# Fitting a nanobody to a Sulfurimonas YcxB-like domain

The site on this target, a YcxB-like domain-containing protein from Sulfurimonas, posed a problem of mixed chemistry. Its helices, strands and loops placed aromatic and aliphatic side chains beside charged and amide groups. A binder had to cover greasy surface without stripping water from polar atoms and leaving them unpaired.

Target sequence: MSKQIEINFIWNQELALITSKLYYDYDMRHSNKRYIGWFFVGLVQFGIVGALKHDSYGLLYASTFLVLYWYYGRWYLRKRMLLNFYKKKSPKNAHIHFIVKDDGLHGDNDLISWNDIHKVIKLDKGILIQSIQNTLFFENSAFKSSDDRMKFIEITKEKGKI

Starting nanobody: QVKLEESGGGSVQAGGSLRLSCAASGHTLNIIAMGWFRQVPGKEREGVARIIVKNGNTWYADSVRDRFTISQDNAKNTVYLQMNSLKLEDTAIYYCTLEKRYGFPYFPPERVWGQGTQVTVSS

Computed backbone of the complex, before any changes:
Amino acid sequence: MSKQIEINFIWNQELALITSKLYYDYDMRHSNKRYIGWFFVGLVQFGIVGALKHDSYGLLYASTFLVLYWYYGRWYLRKRMLLNFYKKKSPKNAHIHFIVKDDGLHGDNDLISWNDIHKVIKLDKGILIQSIQNTLFFENSAFKSSDDRMKFIEITKEKGKI
Amino acid sequence: QVKLEESGGGSVQAGGSLRLSCAASGHTLNIIAMGWFRQVPGKEREGVARIIVKNGNTWYADSVRDRFTISQDNAKNTVYLQMNSLKLEDTAIYYCTLEKRYGFPYFPPERVWGQGTQVTVSS
């Protein structure tokens, strides 16, 4: 019998937070955003020279704030936005079911086409999916078996997403 | 606030055609997708068609594939549903929908709903 890979999980505040943090950390390490961070760290070096050689502290203070904002403040604000949204809306837990087909991930009334998926990232605890609309995290338990998870990974390799 | 204005519904004989329009107004930033659902009285709403605004990718329910076409005019924040070869079973209230992006992962997408427009197909 032909078997389609099924992916089942519950989307809630906890999974949203985990997914957001996982993608934020990946993006900070692998995207052009890392160069912006490196630039701000570099400005700190010039700020130190300004403070030591010219008794001028403006650049040191500004650059230090930029580094703290870039590496810590951005995540704090994203986290606060997400938590405030869930506190305000109090949405119900959503039971999500995807069926993996040749053209993409089929949900109840939608399709996440392979063409809409930019990146699939394998992690120890699951698989992170970044698409044009959403970032999703399929925990290892979302698959019926380890075999199904491995088949899914092979399909994503065949589609060029890994 | 985003508001949706549907138009173009009505009555038509089986085999005929109709074109629905839906214009989005208000805070239209961060629109990811627009689409159409329909509801036959006594049944659950079902998805009909969906278009991703940024890249134009479309999705259609199997029951309408090859008969209905969704398209968009991004300059007007408007989507159209061209309904051809209409059948009696296509009779329903058609709702325009819009999916919003938040600055964080949120699934399933939050949908804004229009008021609905009646489509009636007669023999």

All structures were computed, so every effect on binding is a prediction rather than a measurement. Residues are numbered sequentially along each chain, not by an antibody scheme, and belong to the binder unless assigned to the target. Each mutant was built on and compared with the baseline, the best design up to that point.

## 1. F104L

F104 in CDR3 lay against the target's helical residues M81, L82 and F85. The predicted effect of F104L was weaker binding. Leucine found no steady partner, and Y106 replaced P105 against target T19 and S20. In this pose, the smaller side chain probably could not span the helical patch.

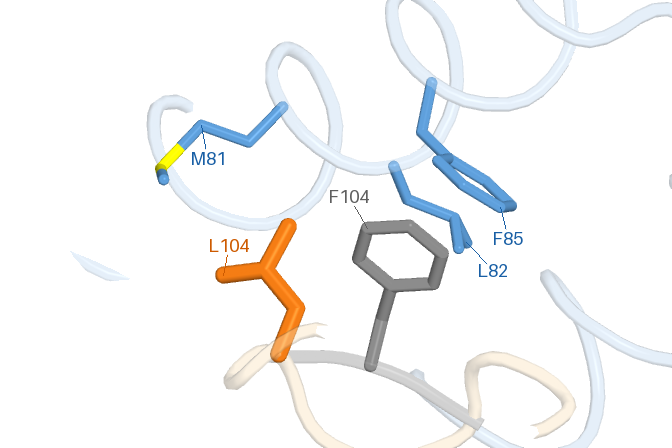
F104L beside target M81, L82 and F85, with the old side chain gray, the new one orange and target residues blue. Dashes in these pictures mark polar contacts in a single prediction; the text goes by what most predictions agree on, which may be fewer bonds.

## 2. Y102F, F104I and P105N

Y102 touched target F85, F104 covered the same helix, and P105 met target W11, T19 and S20. As modelled, these substitutions made the binder less sticky. The pose shifted, and although F102 retained its partner, I104 and N105 only grazed the target. F107 also lost its backbone hydrogen bond to target W11. No single substitution could be blamed.

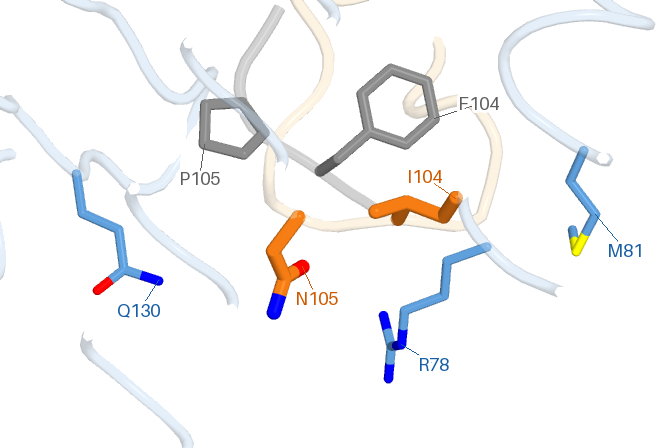
P105N and F104I near target R78, M81 and Q130, with the old binder laid onto the new pose.

## 3. W59K

W59 in CDR2 rested on L111 in a target strand. In the W59K mutant, the predicted hold on the target was far weaker. The binder could not be placed reliably, leaving no new contacts to interpret. A flexible, charged lysine was plausibly a poor replacement for a broad ring over leucine.

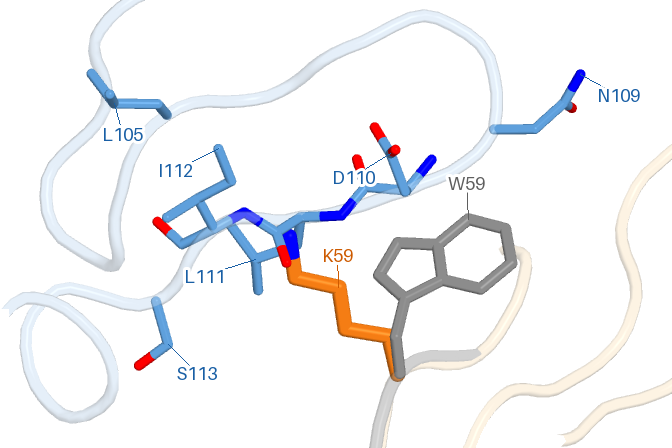
W59K laid onto the earlier pose, near target N109, D110, L111 and I112.

## 4. F104W, Y106D and E110Q

F104 contacted target M81, L82 and F85, Y106 touched target F85, Y86 and P91, and E110 formed a salt bridge with target K89. All told, the mutant was predicted to bind about as well as the baseline, and it was not kept. In a shifted pose, W104 leaned on target R78, D106 paired with that arginine and hydrogen-bonded to target S20, and Q110 touched target F85 and K89. The new polar pairs may have offset the lost contacts.

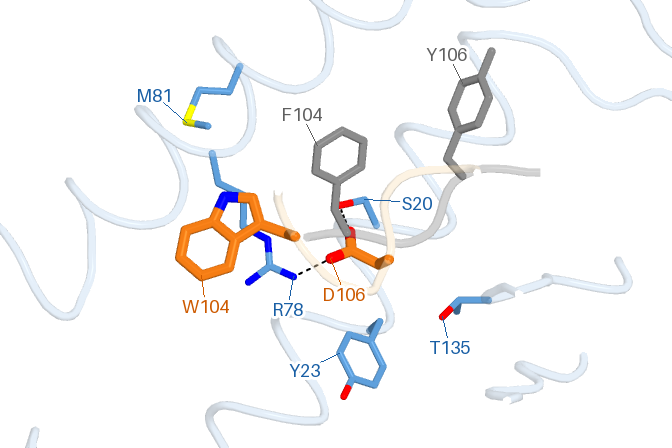
Y106D and F104W near target S20, Y23 and R78, with the old binder laid onto the new pose.

## 5. F107H

F107 sat among target W11, I96, F98, N134 and L136, with its backbone hydrogen-bonded to that tryptophan. F107H tended to worsen modelled binding. The pose changed, and histidine moved to target F85, Y86 and P91. The more polar ring seemed ill suited to the largely hydrophobic pocket.

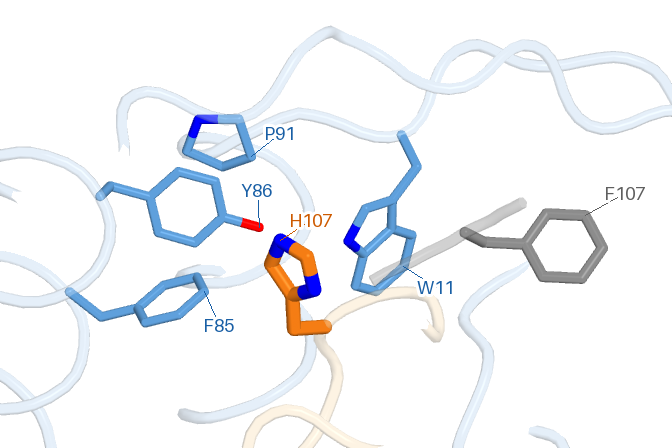
F107H near target W11, F85, Y86 and P91, with the old binder laid onto the new pose.

## 6. E99R, P105L and P108E

E99 had no steady partner, P105 touched target W11, T19 and S20, and P108 touched target A94. The predicted effect of these substitutions was stronger binding, and all three entered the baseline. In a new pose, R99 brushed target Q133, L105 met target F85, and E108 hydrogen-bonded to target W11 and Y86. R50 also settled against target D110. Removing two prolines may have let CDR3 rearrange, though the contributions were not separated.

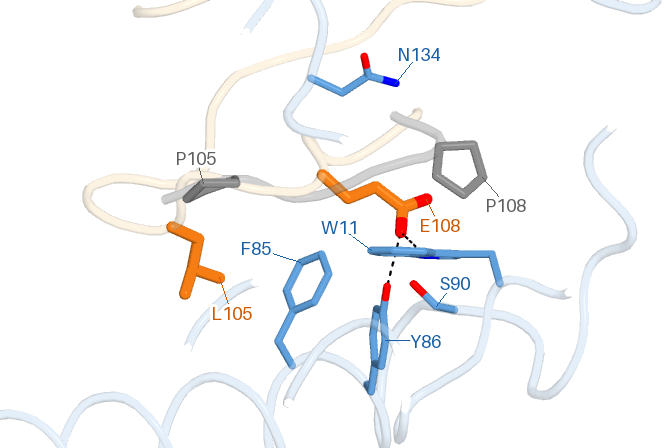
P105L and P108E near target W11, F85 and Y86, with the old binder laid onto the new pose.

## 7. R50K, I52N and F104N

In CDR2, R50 formed a salt bridge with target D110 and a hydrogen bond to the backbone of target L111, while I52 touched target I132 and Q133. F104 now lay against target R78 and M81. The substitutions were predicted to render the binder far less sticky. No trustworthy pose emerged, so the cost of trading two hydrophobic side chains for amides remained only a possible explanation.

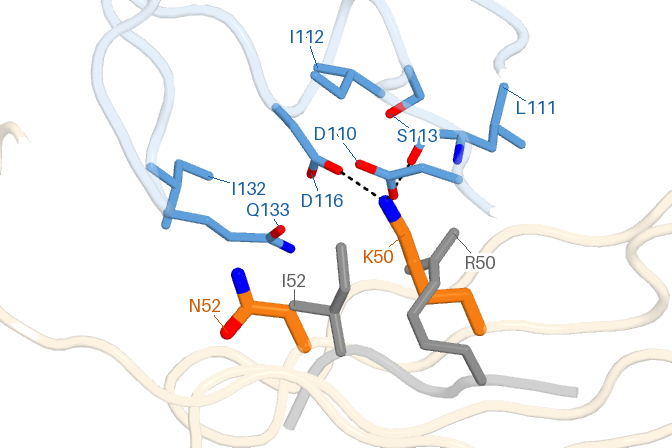
R50K and I52N near target D110, L111, I132 and Q133.

## 8. R50V, Y106I and F107H

R50 engaged target D110 and L111, Y106 touched target Y23, and F107 met target W11, A16, L82 and T135. In this mutant, the computed hold was weaker. The binder shifted, placing V50 on target L111, I106 on target L82 and F85, and H107 by target N134 and T135. Loss of the R50 salt bridge and of the N55 hydrogen bond to target D116 may have contributed.

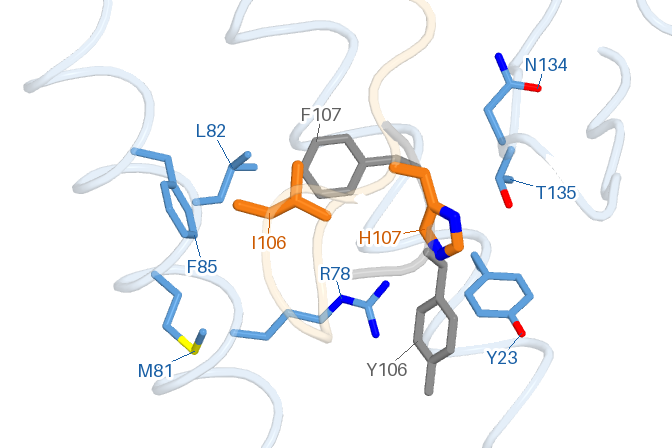
F107H and Y106I near target L82, F85, N134 and T135.

## 9. R101S, Y102F and P109Y

R101 hydrogen-bonded to the backbone of target I132, Y102 touched target F85, and P109 touched target N134. Overall, the mutant was predicted to bind more strongly, and it became the baseline. S101 hydrogen-bonded to target N134, F102 reached target F85 and Y86, and Y109 had no lasting contact. The pose moved, and the F104 backbone paired with that of target T135. This reseating may have mattered more than any one new side chain.

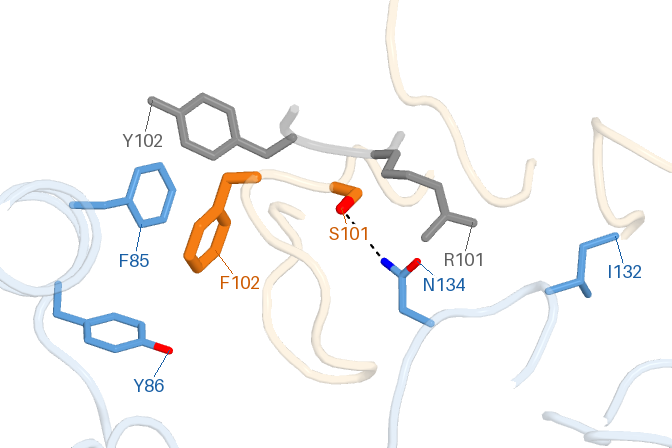
Y102F and R101S near target F85, Y86, I132 and N134.

## 10. K54P

K54 in CDR2 leaned on target I132. K54P tended to worsen predicted binding. Proline kept that contact, while F107 lost touch with target F98. The local contacts did not explain the result, although proline may have strained the loop.

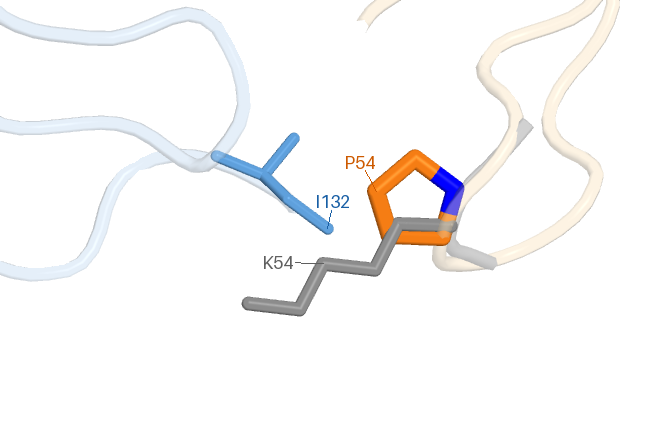
K54P beside target I132.

## 11. S101G

S101 shared a hydrogen bond with target N134. The expected effect of S101G was little change in binding, and serine stayed. Glycine made no steady contact, and the backbone bond from G47 to target N109 also disappeared. The serine's hydrogen bond therefore seemed dispensable, perhaps because water could replace it.

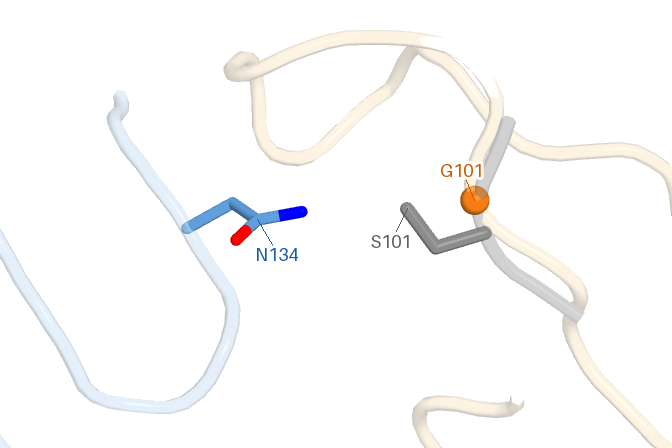
S101G beside target N134.

## 12. I32P, I52R and F107K

I32 in CDR1 touched target Q133, I52 covered target I132 and Q133, and F107 nestled among target F9, W11, I96, F98 and L136. As modelled, the substitutions left the binder much less sticky. P32 kept its contact and R52 gained salt bridges to target D110 and D116, but K107 retained only target W11 and I96. Placing a charge in that hydrophobic pocket was a likely cost, though it was not tested alone.

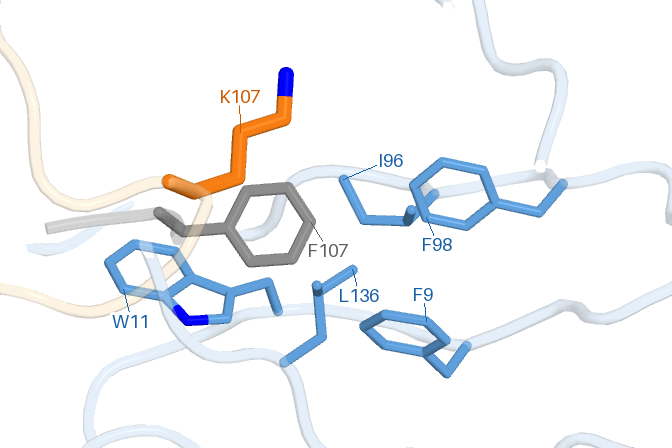
F107K among target F9, W11, I96, F98 and L136.

## 13. R99I, F102L and F104P

R99 formed a salt bridge with target D110 and a hydrogen bond with target Q133. F102 touched target F85 and Y86, and F104 lay on target R78 while bonding to the backbone of target T135. In this mutant, the predicted hold was far weaker. I99 had no steady partner, L102 kept only target F85, and P104 preserved both contacts. Y106 also lost its hydrogen bond to target D110, suggesting that a polar network had come apart.

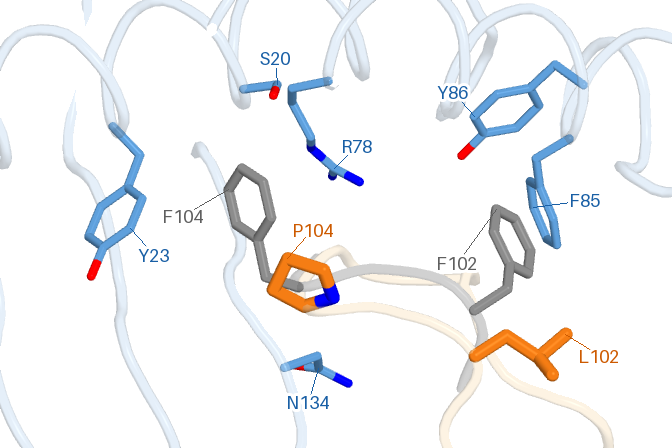
F104P and F102L near target Y23, R78, F85 and Y86.

## 14. F104P

F104, which touched target R78 and paired with the backbone of target T135, was now substituted alone. All told, F104P was predicted to bind more strongly, and it joined the baseline. Proline kept the backbone bond and rested on target Y23. F102 exchanged target Y86 for L82 and gained a backbone hydrogen bond to target R78. Proline may have stiffened the loop in a useful shape, which pointed to R99I, F102L or the combination as the problem in mutant 13.

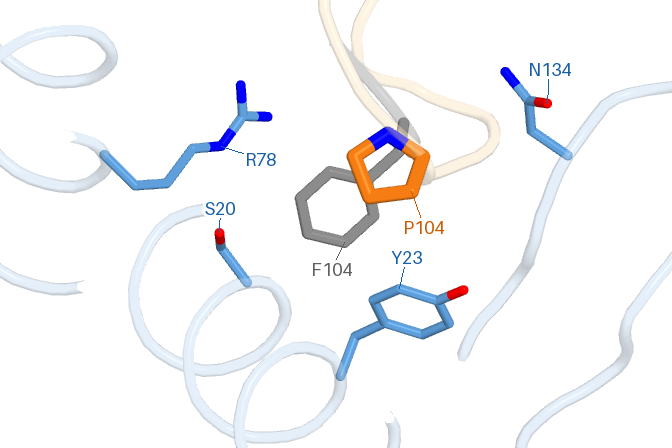
F104P near target S20, Y23, R78 and N134.

## 15. R50N, N55L and F102W

R50 paired with target D110, N55 hydrogen-bonded to target D116 and touched target I132, and F102 engaged target R78, L82 and F85. The predicted effect of the substitutions was much weaker binding. N50 offered only a hydrogen bond, L55 put hydrocarbon against target D116, and I32 and I52 lost their contacts. W102 spread over target M81, L82, F85 and Y86. Poorer pairing with the aspartates was a plausible cause, but the bulkier ring could not be ruled out.

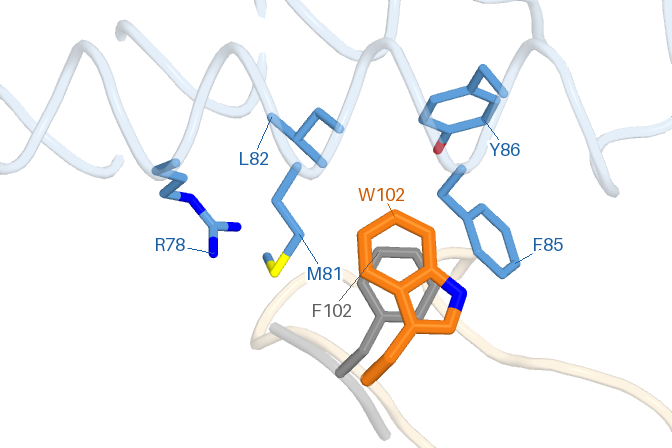
F102W near target R78, M81, L82, F85 and Y86.

## 16. W59N, P104S and L105T

W59 covered target N109, D110 and L111, P104 met target Y23 and T135, and L105 touched target T19, S20, Y23 and T135. Together, the substitutions sharply worsened computed binding and were dropped. N59 only skimmed its partners, S104 kept the backbone pairing, and T105 touched target W11 and T19. E108 lost its salt bridge to target R78. The smaller or more polar side chains probably buried less greasy surface, consistent with W59K.

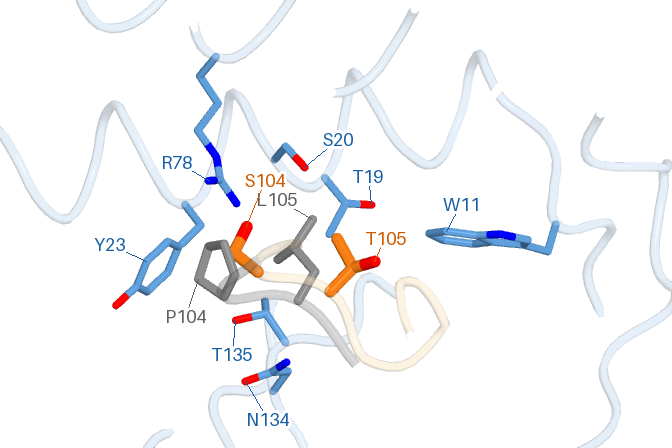
L105T and P104S near target W11, T19, Y23 and T135.

## The resulting design

Mutant 14 was the best overall and was predicted to bind far better than the start. It carried E99R, R101S, Y102F, F104P, P105L, P108E and P109Y.

Final sequence: QVKLEESGGGSVQAGGSLRLSCAASGHTLNIIAMGWFRQVPGKEREGVARIIVKNGNTWYADSVRDRFTISQDNAKNTVYLQMNSLKLEDTAIYYCTLRKSFGPLYFEYERVWGQGTQVTVSS

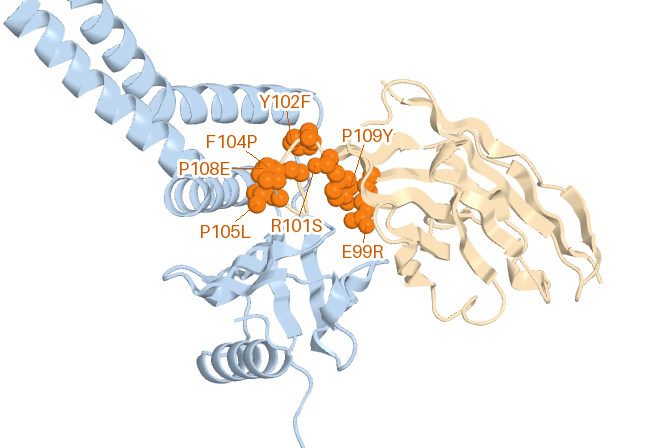
The final complex, with the target pale blue, the binder pale orange and side chains that differ from the start as orange spheres.

## What the target wanted

The predictions favored hydrophobic anchors: phenylalanine at 107 in the pocket around target W11, I96 and L136, and tryptophan at 59 over target L111. In the final pose, they favored proline at 104 against target Y23, with the backbones of P104 and Y106 paired to target T135.

With less certainty, because the evidence came from combined substitutions, they favored nonpolar I52, F102 and L105. Matching polar groups surrounded these: R50 and R99 facing target D110, N55 facing target D116, and E108 facing target R78. Position 101 tolerated either serine or glycine.

The predictions argued against polar or charged replacements at 59 and 107, proline at 54, and combinations that took polar partners away from the target's aspartates.